Client: The target is TsaB, the dimerization subunit of a bacterial tRNA threonylcarbamoyltransferase complex, and the binder is a nanobody, numbered sequentially along its chain.

Target: MKRLLFDVSTNVMFVGYSKGDILIDFSIRIATRDHAKYLVDRIDQVLRRNKIKIDDIQEIIIGYGPGSYTGLRIAVTVGKMLAYTKQITLRTVSSLYFMTSGYEGKVVALIDARRGHVFSAVYKNGKVILPDGYRRLSDLSELPEYKLARTVFIDDRHFEINPKRIIEHSTIVDNIDDLTPNYLRRTEAETLHDQKSNT

Starting binder: DVQLVESGGGLVQPGGSLRLSCAASGDTSSIIAMGWYRQAPGKQRELVATILSPSIIIYADSVKGRFTISRDNAKNTVYLQMNSLRPEDTAVYYCNAVSLRPNGEQHNYWGQGTLVTVSS

This is the structural model for those sequences.
Amino acid sequence: MKRLLFDVSTNVMFVGYSKGDILIDFSIRIATRDHAKYLVDRIDQVLRRNKIKIDDIQEIIIGYGPGSYTGLRIAVTVGKMLAYTKQITLRTVSSLYFMTSGYEGKVVALIDARRGHVFSAVYKNGKVILPDGYRRLSDLSELPEYKLARTVFIDDRHFEINPKRIIEHSTIVDNIDDLTPNYLRRTEAETLHDQKSNT
Amino acid sequence: DVQLVESGGGLVQPGGSLRLSCAASGDTSSIIAMGWYRQAPGKQRELVATILSPSIIIYADSVKGRFTISRDNAKNTVYLQMNSLRPEDTAVYYCNAVSLRPNGEQHNYWGQGTLVTVSS
């Protein structure tokens, strides 16, 4: 099965082409600011140099968040456009999972969320130990799940890709028109509100 | 804003050909895709073709092999070559541009439409 995999949640734009569980080719862009044209261009380059067209792709897997507001909208918009005719299955996966899927052992995956906060999760050999969350960076040292873990602040020097793990962890998008990025930030505000309501 | 100006519609016999053109002007720097949709009387608007890049072209199944979309980036113009036209292709054809601005806002722009009638 031929797949495209891409994530634009950080300063790393990753575009991969896989056959089955094997990453055949990829392209990376490193930038502080991205445009959808650069993602489209990277996808086009990967297809062209592998002598395939978009019609040859059966599935697309996107990192749909958490991460950069602009980057997430780029990835989701392009993914929806490519899957519009429903000849291509669209799948989503956590961007924290996507960009750290290749690390072995216990990993704390982090994306900067500004103002002393991070988007974070803890994985061990591709299995979720602590789900995605919007957290204060200063609070992380108190979580037992973070003990003895490699900390990965995802950026241009700190990511590893395992397409088999990404494929297995991904979720099919049944209604493409309803797909929106996973922003997470409302979850922290909603959690505080729910705690007050329970007391 | 983006303005789209369509041309090339008309009356044609079954089996005939038409070429549609759509020129984009204004703030075109954020356009990531251009294409064509159509709407027949009493039907919902449907995709005909969209082009993101030379290797990323999407056609509706109903037009594959008969219609060809192309884009001249220097002129911000998209073309639809329609061959082997059928009465079922009769519709108003709308040019579409998808813009994704640096602030993450997505905008869809539409032309006024051009009528294609396939009739003997």

Where do they meet?

Consultant: On a largely helical site. The binder's CDR2 lies by target V40, D44 and L82, its CDR3 by H35, R73 and T77, and its CDR1 by A36. Its framework reaches target Y84 and Q87. Every structure and effect here is computed rather than measured.

Client: Is P54I/S55E predicted to disrupt association with the target?

Consultant: Yes, severely, and no reliable pose emerges. In the starting CDR2, P54 grazes target D44 and R48, while S55 hydrogen-bonds to D44 through backbone and side chain. Glutamate may repel that aspartate, and losing proline may loosen the loop, but the effects can't be separated.

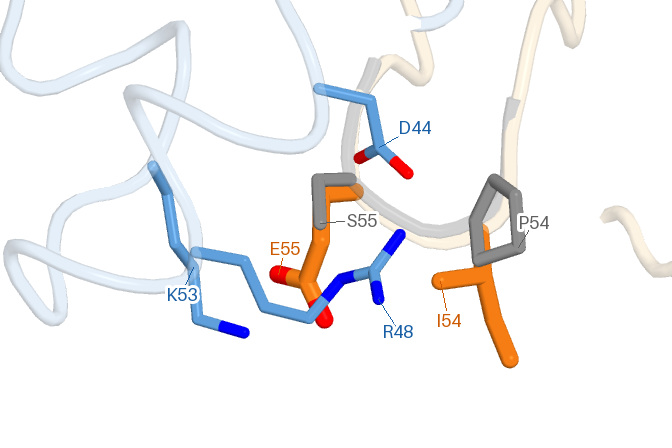
P54I/S55E near target D44, R48 and K53, with old side chains gray, new ones orange and target residues blue. Each close-up shows one of several predicted models, with close polar atoms joined by dashes; a bond that most other predictions lack is treated as absent in the text.

Client: Does I31V/I58N improve or worsen predicted binding?

Consultant: It worsens it greatly. Position 31 in CDR1 makes no lasting contact either way. In CDR2, I58 rests against target L82 and T85, whereas asparagine keeps only T85. A polar amide probably suits that greasy spot poorly, though neither swap is isolated.

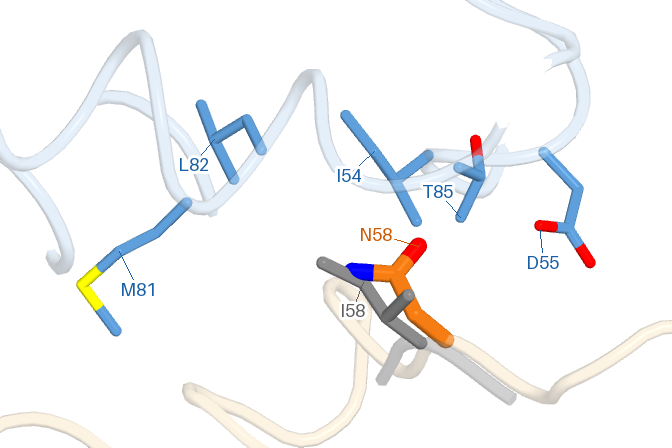
I58N beside target M81, L82 and T85.

Client: After I31F/I56L, how does the binder compare with the best design so far?

Consultant: It is predicted to bind comparably, so we keep the start. Position 31 still has no stable contact. In CDR2, leucine at 56 keeps isoleucine's contacts with target I43, D44 and I54 and adds V40. Binder L52 and I58 also gain contacts, without evident benefit.

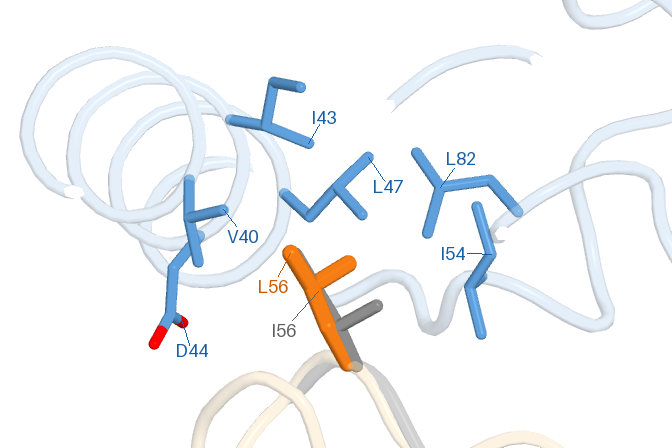
I56L among target V40, I43, D44 and I54.

Client: Does I56V disrupt association in the model?

Consultant: Yes, predicted association weakens. Valine touches only target D44, giving up I43 and I54. Binder I32 also loses target M81, and binder P102 loses H35. With leucine tolerated, the likely problem is that valine is too short for this hydrophobic patch.

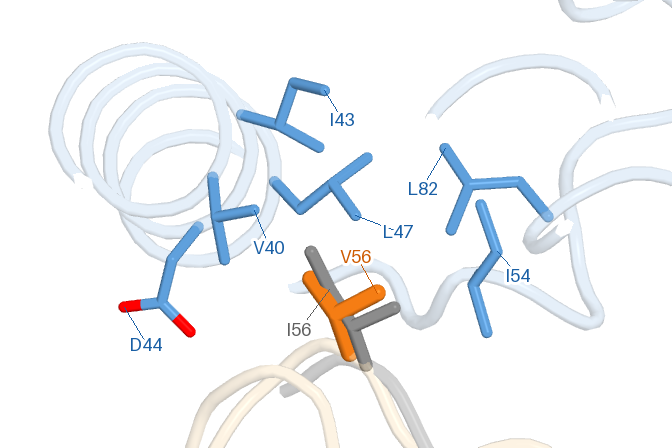
I56V facing target I43, D44 and I54.

Client: Can you tell me whether S30T helps or hurts?

Consultant: Neither; predicted binding looks unchanged. Neither serine nor threonine holds a steady target contact at this CDR1 position. Binder P102 slips off target H35, apparently at little cost.

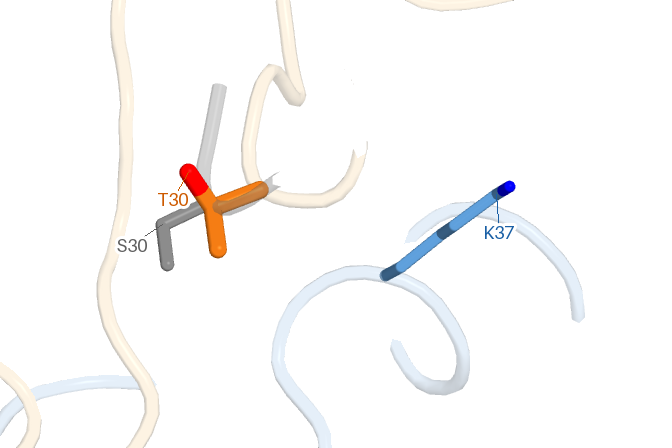
S30T near target K37.

Client: How does Q106N compare with the best design so far?

Consultant: It is expected to bind worse. Both amides at this CDR3 position only brush target R73 and T77. Binder P102 loses target H35, but that also happens with the neutral S30T, so the contacts don't explain the drop.

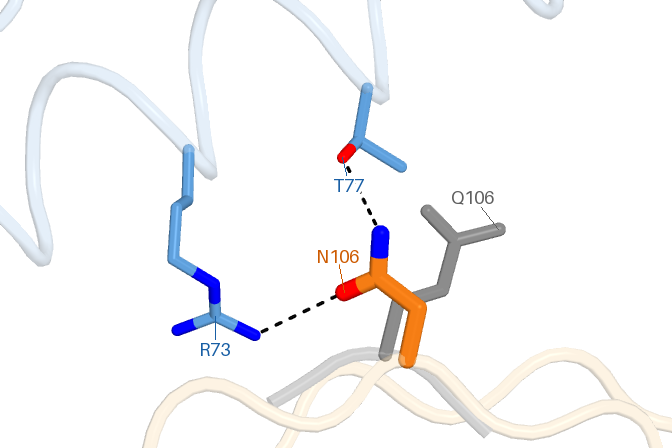
Q106N near target R73 and T77.

Client: Would L52Q be expected to disrupt association?

Consultant: Yes, drastically, and the model no longer settles on a pose. L52 in CDR2 lies against target V40 and M81. Glutamine would put a polar group between those nonpolar side chains, which suggests leucine is a hydrophobic anchor.

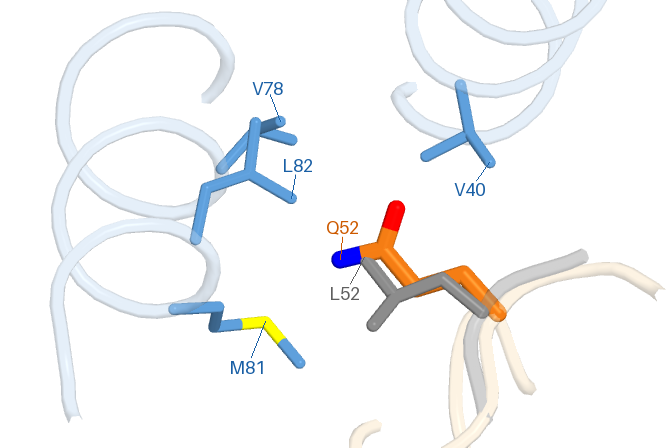
L52Q, laid onto the earlier design's pose, with target V40, V78, M81 and L82.

Client: Is S29D/P54D better or worse for predicted binding?

Consultant: Far worse, with no dependable pose. Beforehand, S29 in CDR1 just reaches target K37, and P54 skims target D44 and R48. Aspartate near D44 could be repelled. Both variants that remove this proline lose the pose, so it may shape CDR2, but each carries another swap.

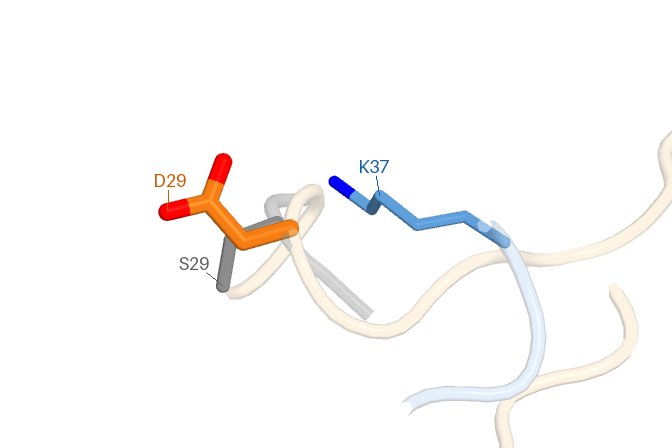
S29D near target K37.

Client: Where does L100M stand against the best design so far?

Consultant: It is predicted to bind better, and we carry it forward. L100 in CDR3 contacts target A36, I74 and T77. Methionine keeps those, reaches R73 and gains a backbone hydrogen bond to H35. Its longer, flexible chain plausibly fits between these helices more comfortably.

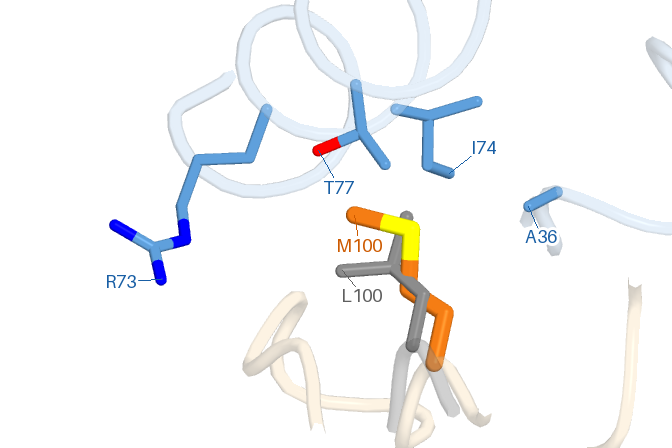
L100M among target A36, R73, I74 and T77.

Client: Does P102H disrupt the modelled association?

Consultant: No, it is essentially unaffected in the prediction, and proline stays. This CDR3 residue now only grazes target T70. Histidine adds a glancing touch on target R33, probably too little to matter.

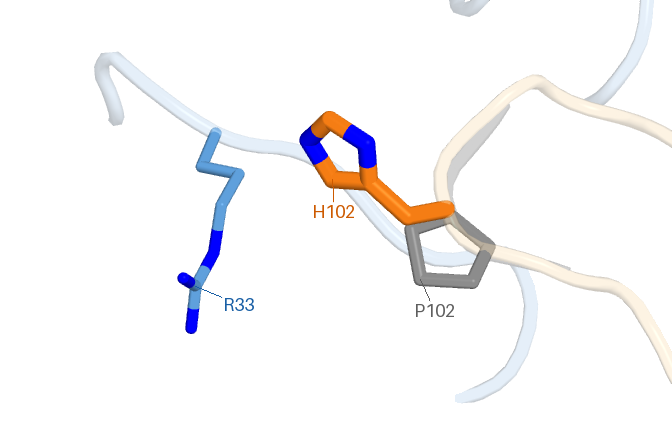
P102H near target R33.

Client: Does G104Y raise or lower predicted binding?

Consultant: Neither, so glycine stays. This CDR3 position hydrogen-bonds to target R73 through its backbone, which tyrosine does too, while the ring finds no partner. Binder M100 loses its bond to target H35, suggesting that bond is dispensable.

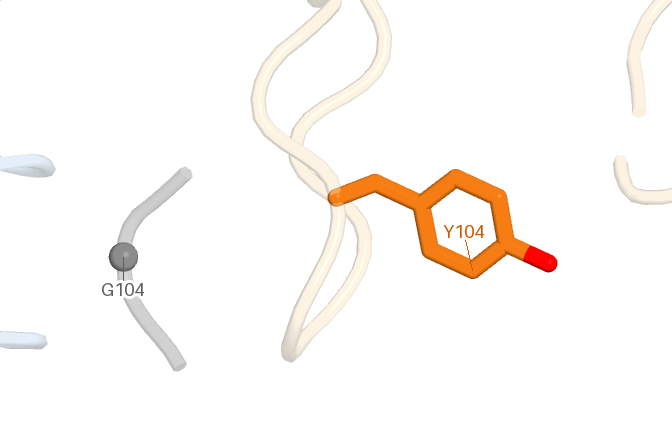
G104Y, with the old binder laid onto the new pose and no target residue close enough to draw.

Client: Following S30K/S55D, how does the binder compare?

Consultant: Its predicted binding is weaker than that of the best design so far. At 30, serine brushes target H35 and K37, lysine only H35. Aspartate at 55 gains a salt bridge to target R48 but loses serine's hydrogen bonds to D44 and to the backbone of target I54. It also sits close to D44's like charge, which may outweigh the bridge. Binder M100 again loses its H35 bond, and S30K could share the blame.

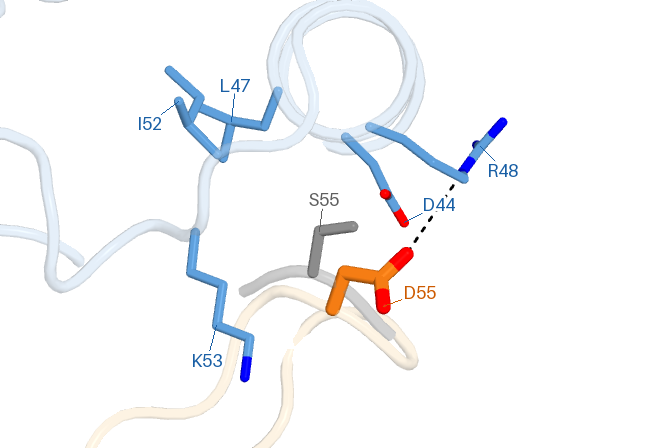
S55D beside target D44, L47 and R48.

Client: Is Q106E predicted to disrupt association?

Consultant: No, the prediction is that it promotes association, so it joins L100M in the best design so far. Glutamine only skims target R73 and T77, while glutamate settles against T77. It keeps the length asparagine lacks, and its charge may suit nearby R73, although no salt bridge appears.

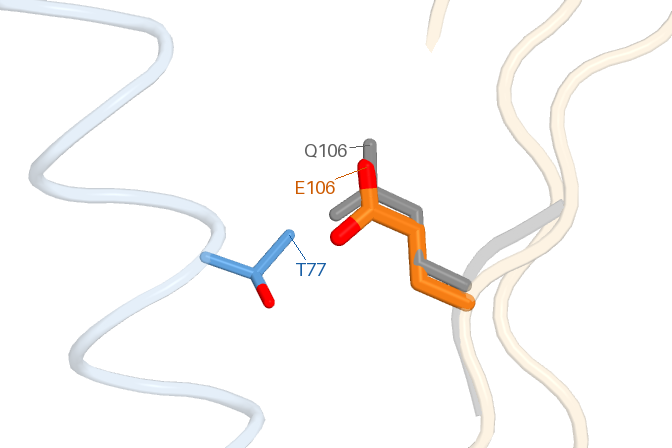
Q106E beside target T77.

Client: Can you tell me whether S29P improves or worsens things?

Consultant: It looks neutral for predicted binding, and serine stays. Light contact with target K37 becomes a backbone hydrogen bond, with no evident gain at this edge of CDR1.

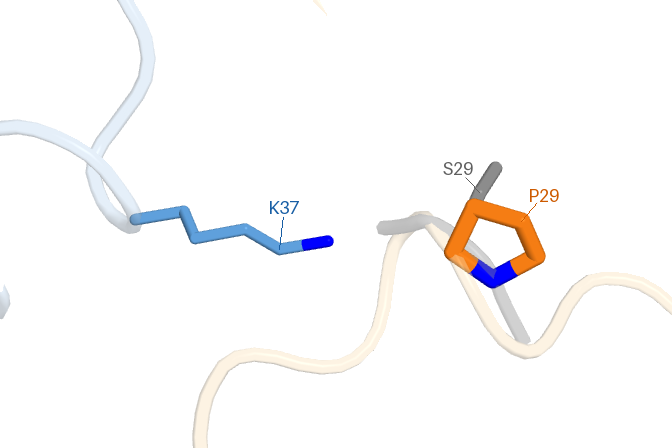
S29P near target K37.

Client: How does M100I fare against the best design so far?

Consultant: It is modelled as binding worse. Isoleucine keeps target A36 and T77 but loses I74 and the backbone bond to H35. Leucine and methionine both reach I74, so a shorter chain branching next to the backbone probably fits less well.

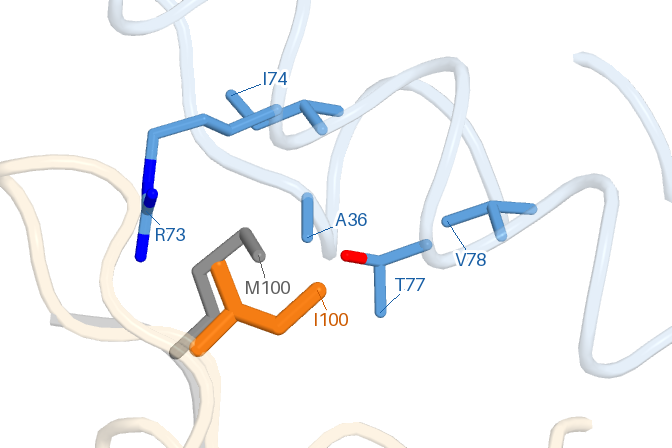
M100I among target A36, R73, I74 and T77.

Client: Does the model have S53D/G104N disrupting association?

Consultant: Yes, predicted association falls sharply. S53 in CDR2 hydrogen-bonds to and rests on target D44; aspartate leaves it and only brushes K37 and V40. Binder S55 loses its backbone bond to D44, and framework L47 and D61 lose target Y84 and Q87. Asparagine at 104 keeps the R73 bond, adds one to T70 and lies against Y69, T70 and R73. These and other new contacts don't compensate. Repulsion from D44 is my leading suspect, though it isn't isolated.

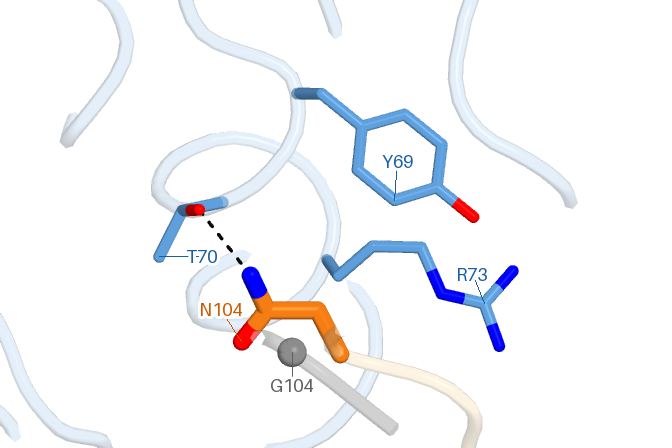
G104N beside target Y69, T70 and R73.

Client: Does A33V/G104Y improve or worsen computed binding?

Consultant: It worsens it markedly. In CDR1, alanine hardly reaches target M81, whereas valine presses on it. Binder I32 gains M81 too, but binder L52 loses it. Tyrosine keeps the backbone bond to target R73 and now lies against Y69 and R73. G104Y alone is neutral before Q106E is added, so valine crowding out L52 is a reasonable inference.

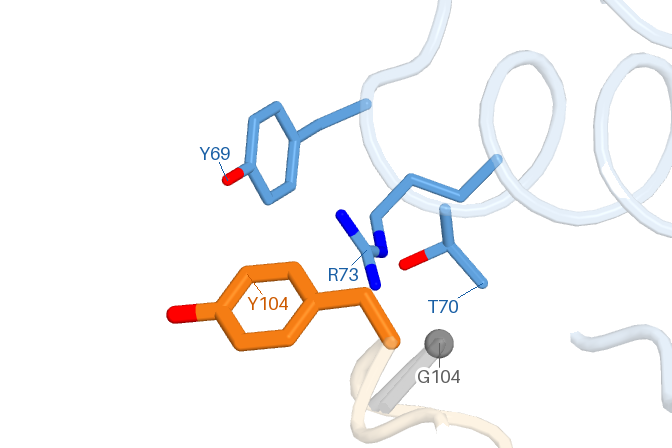
G104Y beside target Y69, T70 and R73.

Client: With S55A/R101G, how does the binder compare with the best design so far?

Consultant: It is predicted to bind better, and both swaps are kept. Alanine gives up serine's side-chain bond to target D44 but keeps the backbone one. It also nestles against target D44, L47 and R48 and bonds backbone to backbone with target I54. A small, uncharged residue seems to suit this spot. Position 101 in CDR3 only grazes target H35 either way, but glycine could alter the loop, so the credit can't be assigned.

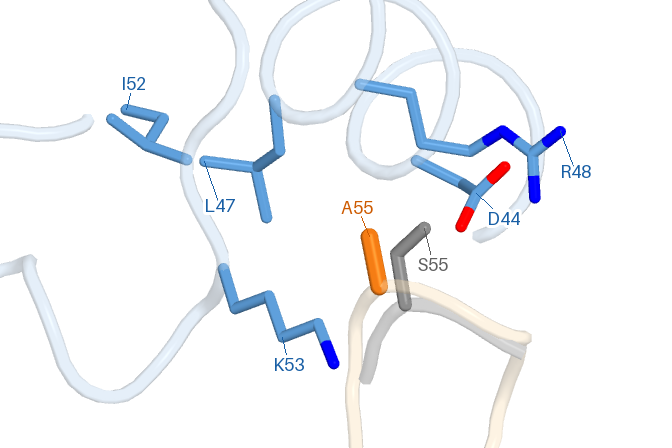
S55A beside target D44, L47 and R48.

Client: Which design comes out best overall?

Consultant: The one carrying S55A/L100M/R101G/Q106E, which has a confidently modelled interface and is predicted to bind far better than the start.

Final binder: DVQLVESGGGLVQPGGSLRLSCAASGDTSSIIAMGWYRQAPGKQRELVATILSPAIIIYADSVKGRFTISRDNAKNTVYLQMNSLRPEDTAVYYCNAVSMGPNGEEHNYWGQGTLVTVSS

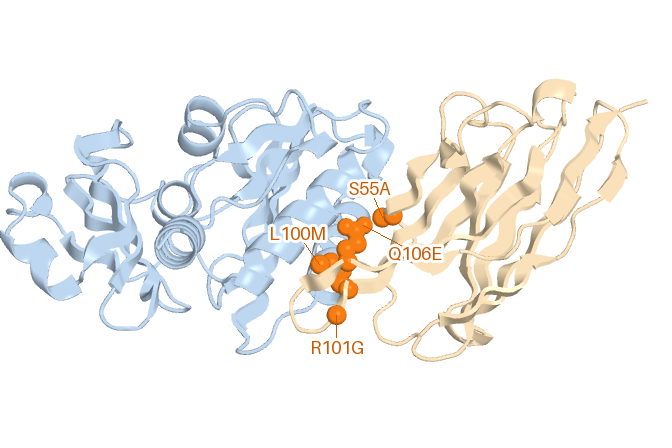
The final complex, with the target pale blue, the binder pale orange and side chains that differ from the start as orange spheres.

Client: So what does this target want from a binder?

Consultant: The predictions favor a hydrophobic CDR2 face: binder L52 against target V40 and M81, isoleucine or leucine at 56 against target I43 and I54, and probably I58 against target L82 and T85. Around target D44, they favor small, uncharged residues, serine at binder 53 and alanine or serine at 55, with P54 retained.

In CDR3, they favor methionine at 100, reaching target A36, I74 and T77, and glutamate at 106 against T77. Position 104 holds target R73 through its backbone. Framework L47 rests on target Y84, and D61 and K64 bond to Q87, though none is varied here. Binder positions 29 to 31 and 102 tolerate some swaps without predicted gain.

The predictions argue against glutamine at 52, valine at 56, isoleucine at 100 and asparagine at 106. On the less certain evidence of paired swaps, they also discourage acidic residues at binder 53 to 55, a polar residue at 58 and extra bulk at 33.